Side-chain changes in a minibinder against a Ruminococcus DUF4237 protein

The starting design was a helical minibinder of 87 residues that lay against a DUF4237 domain-containing protein from Ruminococcus, mostly meeting the target's loops.

Target sequence: MIFFVLMSKYDDIPSWACSDVIDFNSAENVNEILKQNGYTNPPYKPGTNVTTIELTENTTFVRVYDGEISGKYGGWIMNYNEIKELSPIEIKNRFALQNVPKYICDVKLPKGSRIRFGIANGISEWGNGGGVQFDLMRQEIGEFYNERLLS

Starting binder sequence: SDEEVDRAREEAIEFLEEKPLDDPDAQELMELLRDGSREEIRKQRDRAVDRIEARARAGSESEEEREIREELRRLVRRLNQAFDDPR

A model of the two together, with the target as the first chain:
């Protein structure tokens, strides 16, 4: 049981994103810092780790958004492979997004970028959470391009 | 947060007043930031940035103009993140 859980957390680091671990923190601590910065809905699932990584290669993520509340140039991104077979409603649920996303774009981050990731917290009005979310930590990094309809 | 949105909005307006681009998309963004409601700004700023970015990619612009657009990009990215937190 414990070995299985530890392997599961190690396996949460995306195999397609070559990276070094910089730091671990608790979701509770990161959520508290974010609350002090104005986040009213704590974004990371309590009881889980939030991991800061440094990319060792140029890496392309995706971002989904609705064009009303959320926009293209936001700070939260994800692995395309996690969502490629999900409907927009399923993506909304897995990442606890306020609205059903309509659009997807590519987000290219250069080698050396430091980002943070963890498990998305559920928000009862929005979704159950559980997806692996990546967080740009308010850095003004990444090239956002190839905007297209999500289908 | 609302406070972060207001600060980022004011910074972008101040920047555009000091370093105007002769660019209808930049002028449209200035008008949106000055006159738009918070909801209007949220809905339209991505489009304005996309147009500015597309013009830069098409781009025969001077090095000075490129630097201005890059800083404007950063300011609007900050505004977008203030609106779109956490997701």
């Amino acid at each position: 049981m414990i070995f299985f859980v530890l392997m599961s957390k190690y396996d949460d680091i995306p195999s397609w994103a070559c990276s070094d671990v910089i730091d671990f923190n608790s979701a509770e601590n990161v959520n508290e810092i974010l609350k002090q910065n104005g986040y009213t809905n704590p974004p990371y699932k309590p009881g889980t780790n939030v991991t800061t990584i440094e990319l060792t290669e140029n890496t392309t993520f995706v971002r989904v958004y609705d064009g009303e509340i959320s926009g293209k140039y936001g700070g939260w991104i994800m692995n395309y492979n996690e969502i490629k077979e999900l409907s927009p409603i399923e993506i909304k649920n897995r990442f606890a997004l306020q609205n059903v996303p309509k659009y997807i774009c590519d987000v290219k981050l250069p080698k050396g970028s430091r980002i943070r990731f963890g498990i998305a917290n559920g928000i009862s009005e929005w979704g159950n959470g559980g997806g692996v979310q990546f967080d740009l930590m308010r850095q003004e990094i990444g090239e956002f391009y190839n905007e297209r309809l999500l289908s | 947060s609302d406070e972060e949105v207001d600060r980022a909005r004011e910074e972008a307006i101040e920047f555009l007043e000091e370093k105007p681009l002769d660019d209808p998309d930049a002028q449209e963004l200035m008008e949106l930031l000055r006159d738009g409601s918070r909801e209007e700004i949220r809905k339209q700023r991505d489009r304005a940035v996309d147009r500015i970015e597309a013009r830069a990619r098409a781009g025969s612009e001077s090095e000075e103009e490129r630097e201005i657009r890059e800083e404007l990009r950063r300011l609007v990215r900050r505004l977008n993140q203030a609106f779109d937190d956490p997701r």

The binder's third helix rested on target residues E68 to Y73. Its fourth helix ran past the target's Y73 and R138 to F144, and its tail reached the target's Y39, R63 and W76. All structures, and all verdicts on binding, were computed rather than measured. Each candidate was made from the best design so far, called the parent.

The first candidate combined R69W and P86F. Binder R69 had no steady target contact, while P86, in the tail, lay against the target's Y39 and W76. Predicted binding improved greatly, and both changes were kept. W69 also made no lasting contact, but F86 met the target's I69 and W126. The larger nonpolar side chain probably helped, although neither change was tested alone.

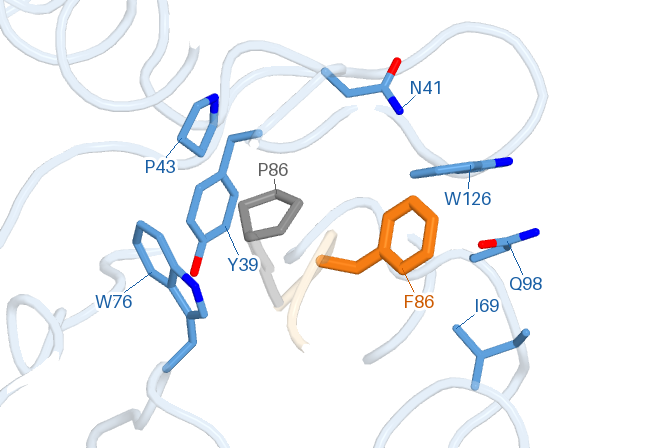
P86F, with the old side chain gray, the new one orange and target residues, including Y39, I69, W76 and W126, blue. The close-ups each come from a single predicted structure, whose polar contacts are dashed; only those that persist from model to model count as bonds in the text.

Next came S1R and D84M. Binder S1 grazed target G38, and D84 hydrogen-bonded to the backbone of target G75. The mutant was expected to bind about as avidly as the parent, which was retained. R1 still only grazed G38, while M84 leaned on target Y39, perhaps trading a polar contact for a nonpolar one of similar worth.

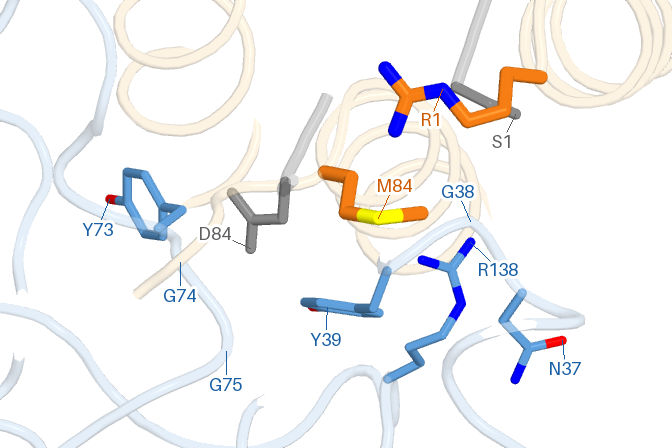
D84M and S1R, with target residues G38, Y39 and G75.

R77F replaced a fourth-helix arginine that lay against the target's Y73 and E140 and hydrogen-bonded to the backbone of I141. The prediction was a large impairment. F77 touched the target's Y73, E140 and F144 but lost the bond. Packing apparently could not replace a long, positively charged hydrogen-bond donor beside this acidic loop.

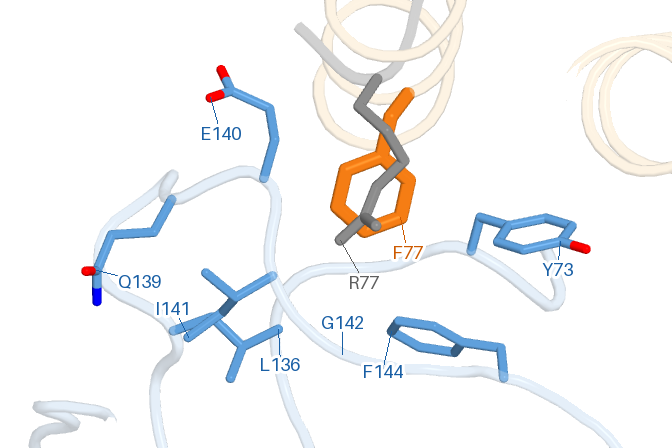
R77F, with target residues Y73, E140, I141 and F144.

R45Q was paired with A82M. Binder R45, in the third helix, bonded to the backbone of target I69, and A82 brushed target R138. The variant was modelled as associating less readily than the parent. Q45 had no steady contact and M82 remained marginal, so the loss of arginine's reach was a plausible cause. A salt bridge from binder R78 to target E140 also disappeared.

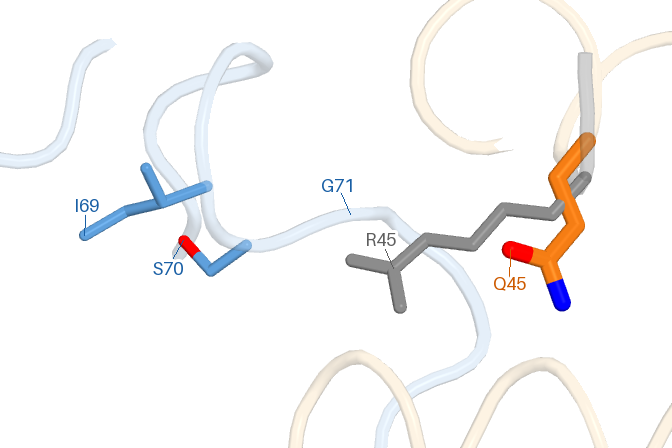
R45Q, with target residues I69, S70 and G71.

N80M changed a fourth-helix residue that only skimmed target Y73. It was predicted to boost affinity and was carried forward. M80 settled against Y73, as did binder E53, amid some rearrangement of the tail's contacts. Flexible, nonpolar methionine probably covered the aromatic ring better than the shorter, polar asparagine.

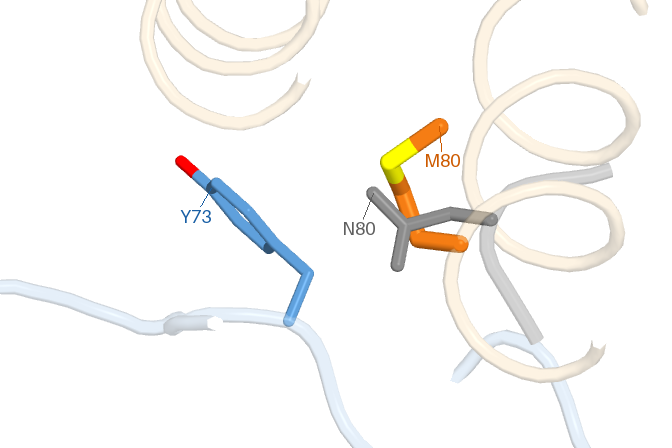
N80M, with target residue Y73.

R77I and A82D followed. Binder R77 now touched the target's Y73, E140 and F144 and bonded to the backbones of I141 and G142, while A82 scarcely reached target R138. Computed binding deteriorated sharply. D82 formed a salt bridge with R138, but I77 kept only the E140 contact. The new ion pair seemingly could not repay the loss of the arginine.

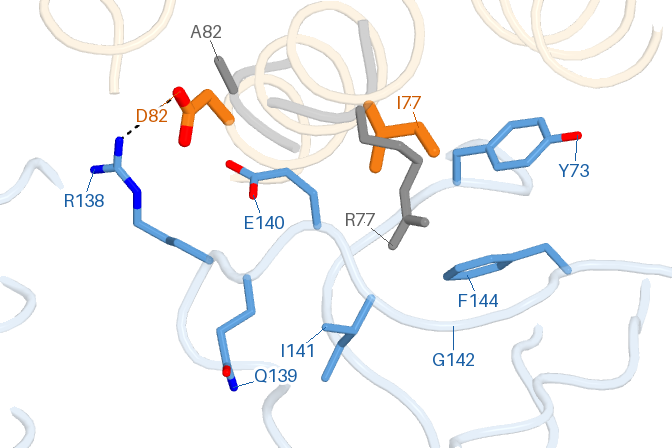
R77I and A82D, with target residues Y73, R138, E140 and F144.

D50T altered a third-helix aspartate that formed a salt bridge with target K72 and both touched and hydrogen-bonded to Y73, though it sat near the target's like-charged E147. The mutant was expected to bind less avidly than the parent. T50 kept only the hydrogen bond, suggesting that the salt bridge and packing outweighed any repulsion from E147.

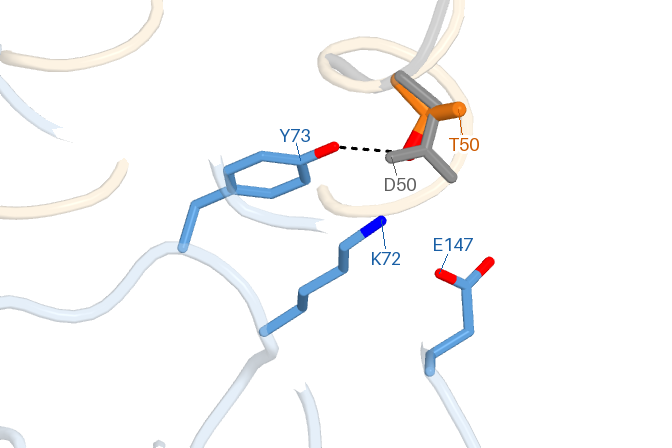
D50T, with target residues K72, Y73 and E147.

R45E and R77Q replaced two binder arginines that bonded to the target's backbone, the first at E68 and I69, the second at I141 and G142. Severe impairment was predicted. E45 hardly reached target G71, and Q77 held the target's E140 and I141 but lost Y73, G142 and F144. Shorter reach and lost positive charge near target glutamates may both have contributed.

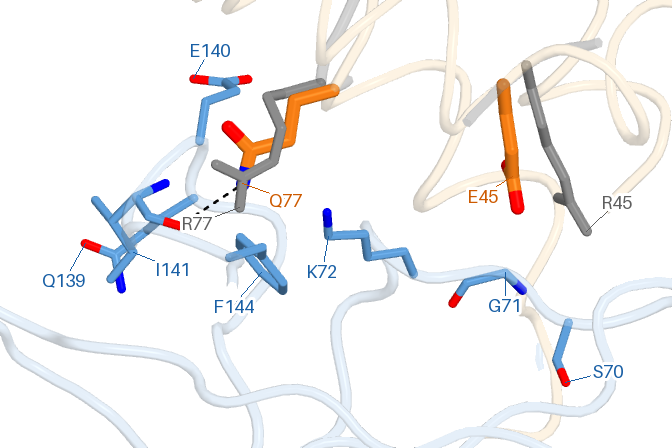
R77Q and R45E, with target residues G71, E140, I141 and F144.

Another candidate carried V49W and R87F. Binder V49 rested on target Y73. The terminal R87 lay against the target's W76 and Q133, with hydrogen bonds to Q133, R63 and the backbones of P43, F95 and N121. The variant was predicted to associate far less readily than the parent. It could not be placed reliably on the target, so contacts offered no explanation, though phenylalanine cannot supply arginine's side-chain hydrogen bonds.

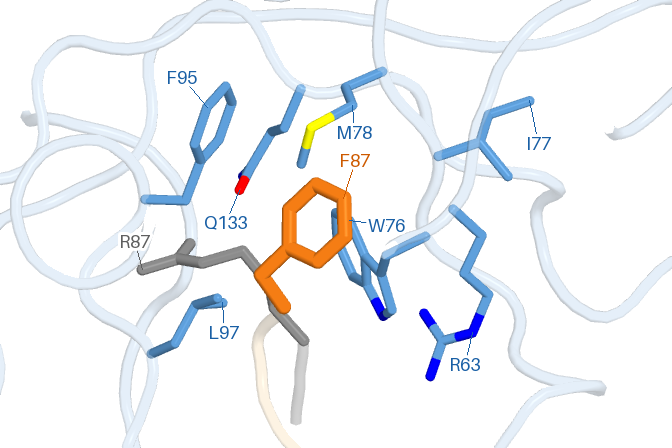
R87F, with target residues R63, W76, F95 and Q133.

R45I and R78I changed the binder arginines that held, respectively, the backbone of target E68 and I69 and the side chain of target E140. The pair was computed to reduce affinity. I45 made no steady contact and I78 only brushed E140. Isoleucine can form neither hydrogen bonds nor salt bridges through its side chain, so either loss could have mattered.

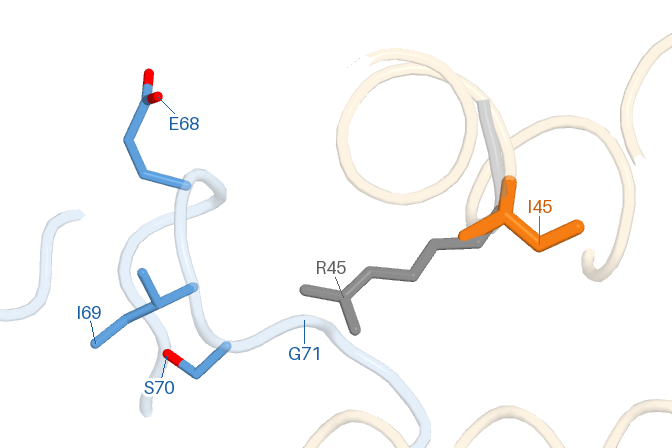
R45I, with target residues E68, I69, S70 and G71.

I68A came with F86Y. Binder I68 had no lasting target contact, whereas F86 by now lay among the target's Y39, N41, P43, I123 and W126. Predicted binding improved, and this candidate became the parent. Y86 touched the target's N41 and W126 and hydrogen-bonded to T40. Its hydroxyl probably suited this partly polar patch, although an indirect effect of A68, still out of contact, could not be excluded.

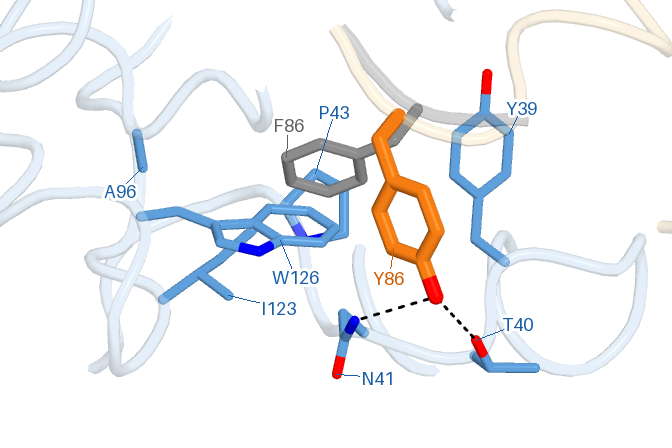
F86Y, with target residues T40, N41 and W126.

R45Y and Y86I then altered the binder residues that held target E68 and I69 and target T40, N41 and W126, respectively. The mutant was expected to bind far less avidly than the parent. Y45 merely grazed target Y73, and I86 brushed several residues without settling on any. Both sites lost hydrogen bonds, so the cost may have been shared.

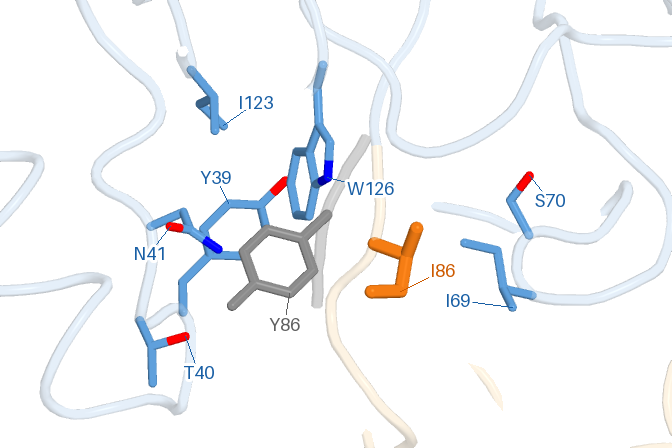
Y86I, with target residues Y39, T40, N41 and W126.

R77Y and R87Q replaced the binder arginine beside target E140 to F144 and the one beside target W76 and Q133. The calculations pointed to a large impairment. Y77 retained some packing and a bond to the backbone of target G142, but Q87 only skimmed target W126. Loss of the terminal network probably compounded the cost of removing R77.

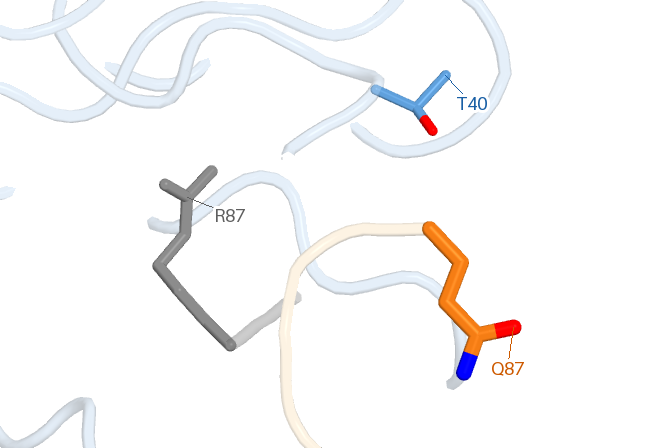
R87Q, with the old binder laid onto the new pose and target residue T40 drawn.

A8L and A12T changed two first-helix alanines with no steady target contact. The variant was predicted to associate more readily than the parent, and both changes were kept. Neither new residue engaged the target, so contacts did not explain the gain. An effect on the binder's own fold was one possibility.

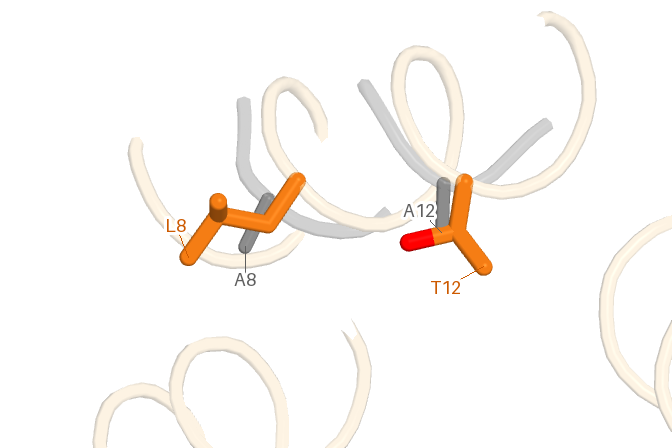
A8L and A12T, with no target residue close enough to be drawn.

E10Q was combined with V49A. Binder E10 had no steady partner on the target, and V49 rested on target Y73. The changes were computed to leave affinity about the same, and the parent stood. Q10 stayed out of contact and A49 still touched Y73, so a methyl group apparently sufficed there.

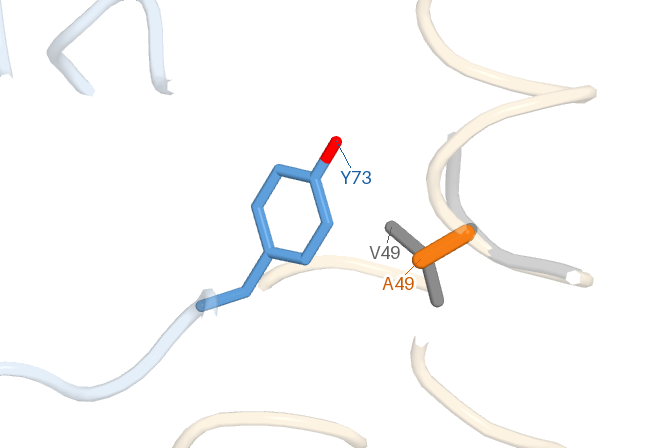
V49A, with target residue Y73.

R77S and R87E replaced the binder arginines that bonded to the target's backbone at I141 and G142 and at P43, F95 and N121. Predicted binding deteriorated greatly. No reliable pose emerged, leaving the cause uncertain, but serine is far shorter than arginine, and glutamate cannot donate hydrogen bonds to backbone carbonyls as arginine can.

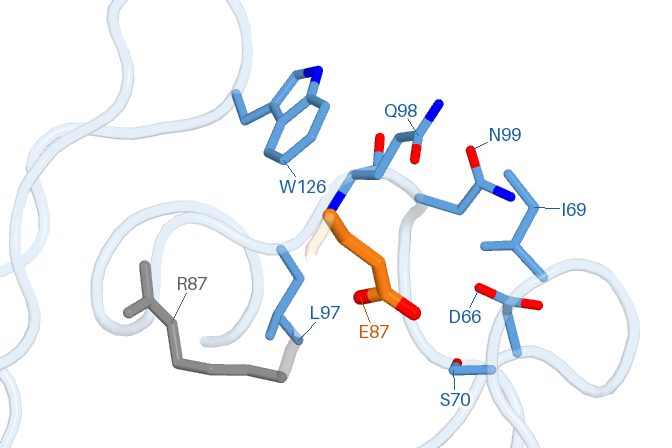
R87E, with the variant laid onto the earlier design's pose and target residues including L97, Q98 and W126 drawn.

The best design thus carried A8L, A12T, I68A, R69W, N80M and P86Y, the last reached by way of phenylalanine. It was predicted to bind far better than the starting design, with a confidently modelled interface.

Final binder sequence: SDEEVDRLREETIEFLEEKPLDDPDAQELMELLRDGSREEIRKQRDRAVDRIEARARAGSESEEEREAWEELRRLVRRLMQAFDDYR

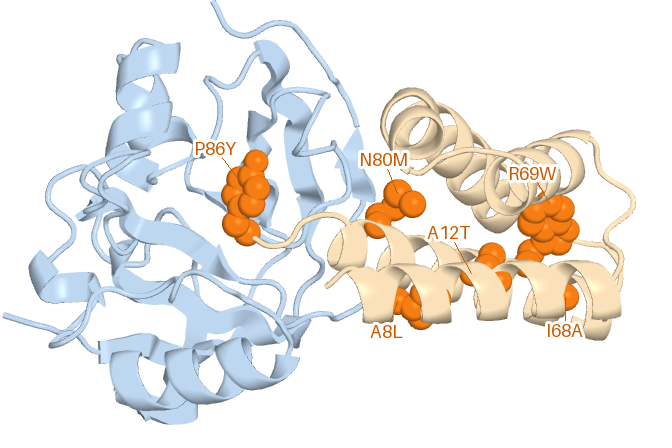
The whole final complex, with the target pale blue, the binder pale orange and side chains that differ from the start as orange spheres.

The predictions favored a binder that reached this target's loop backbones with arginines. The case was clearest at binder position 77, where phenylalanine alone was very costly. Every candidate that replaced R45, R78 or R87 also fared worse, those lacking R87 markedly so, although each carried a second change. Around the target's K72 and Y73, the predictions favored aspartate at binder position 50 and methionine at 80, with valine or alanine acceptable at 49. At binder position 86 they favored an aromatic ring against target W126, preferably tyrosine, though that evidence also came from paired changes. Position 84 appeared more tolerant, and L8 with T12 helped without steady contact. The changes to avoid were those that exchanged the interface arginines for shorter, acidic or aromatic side chains, removed the charge at 50, or gave up the ring at 86.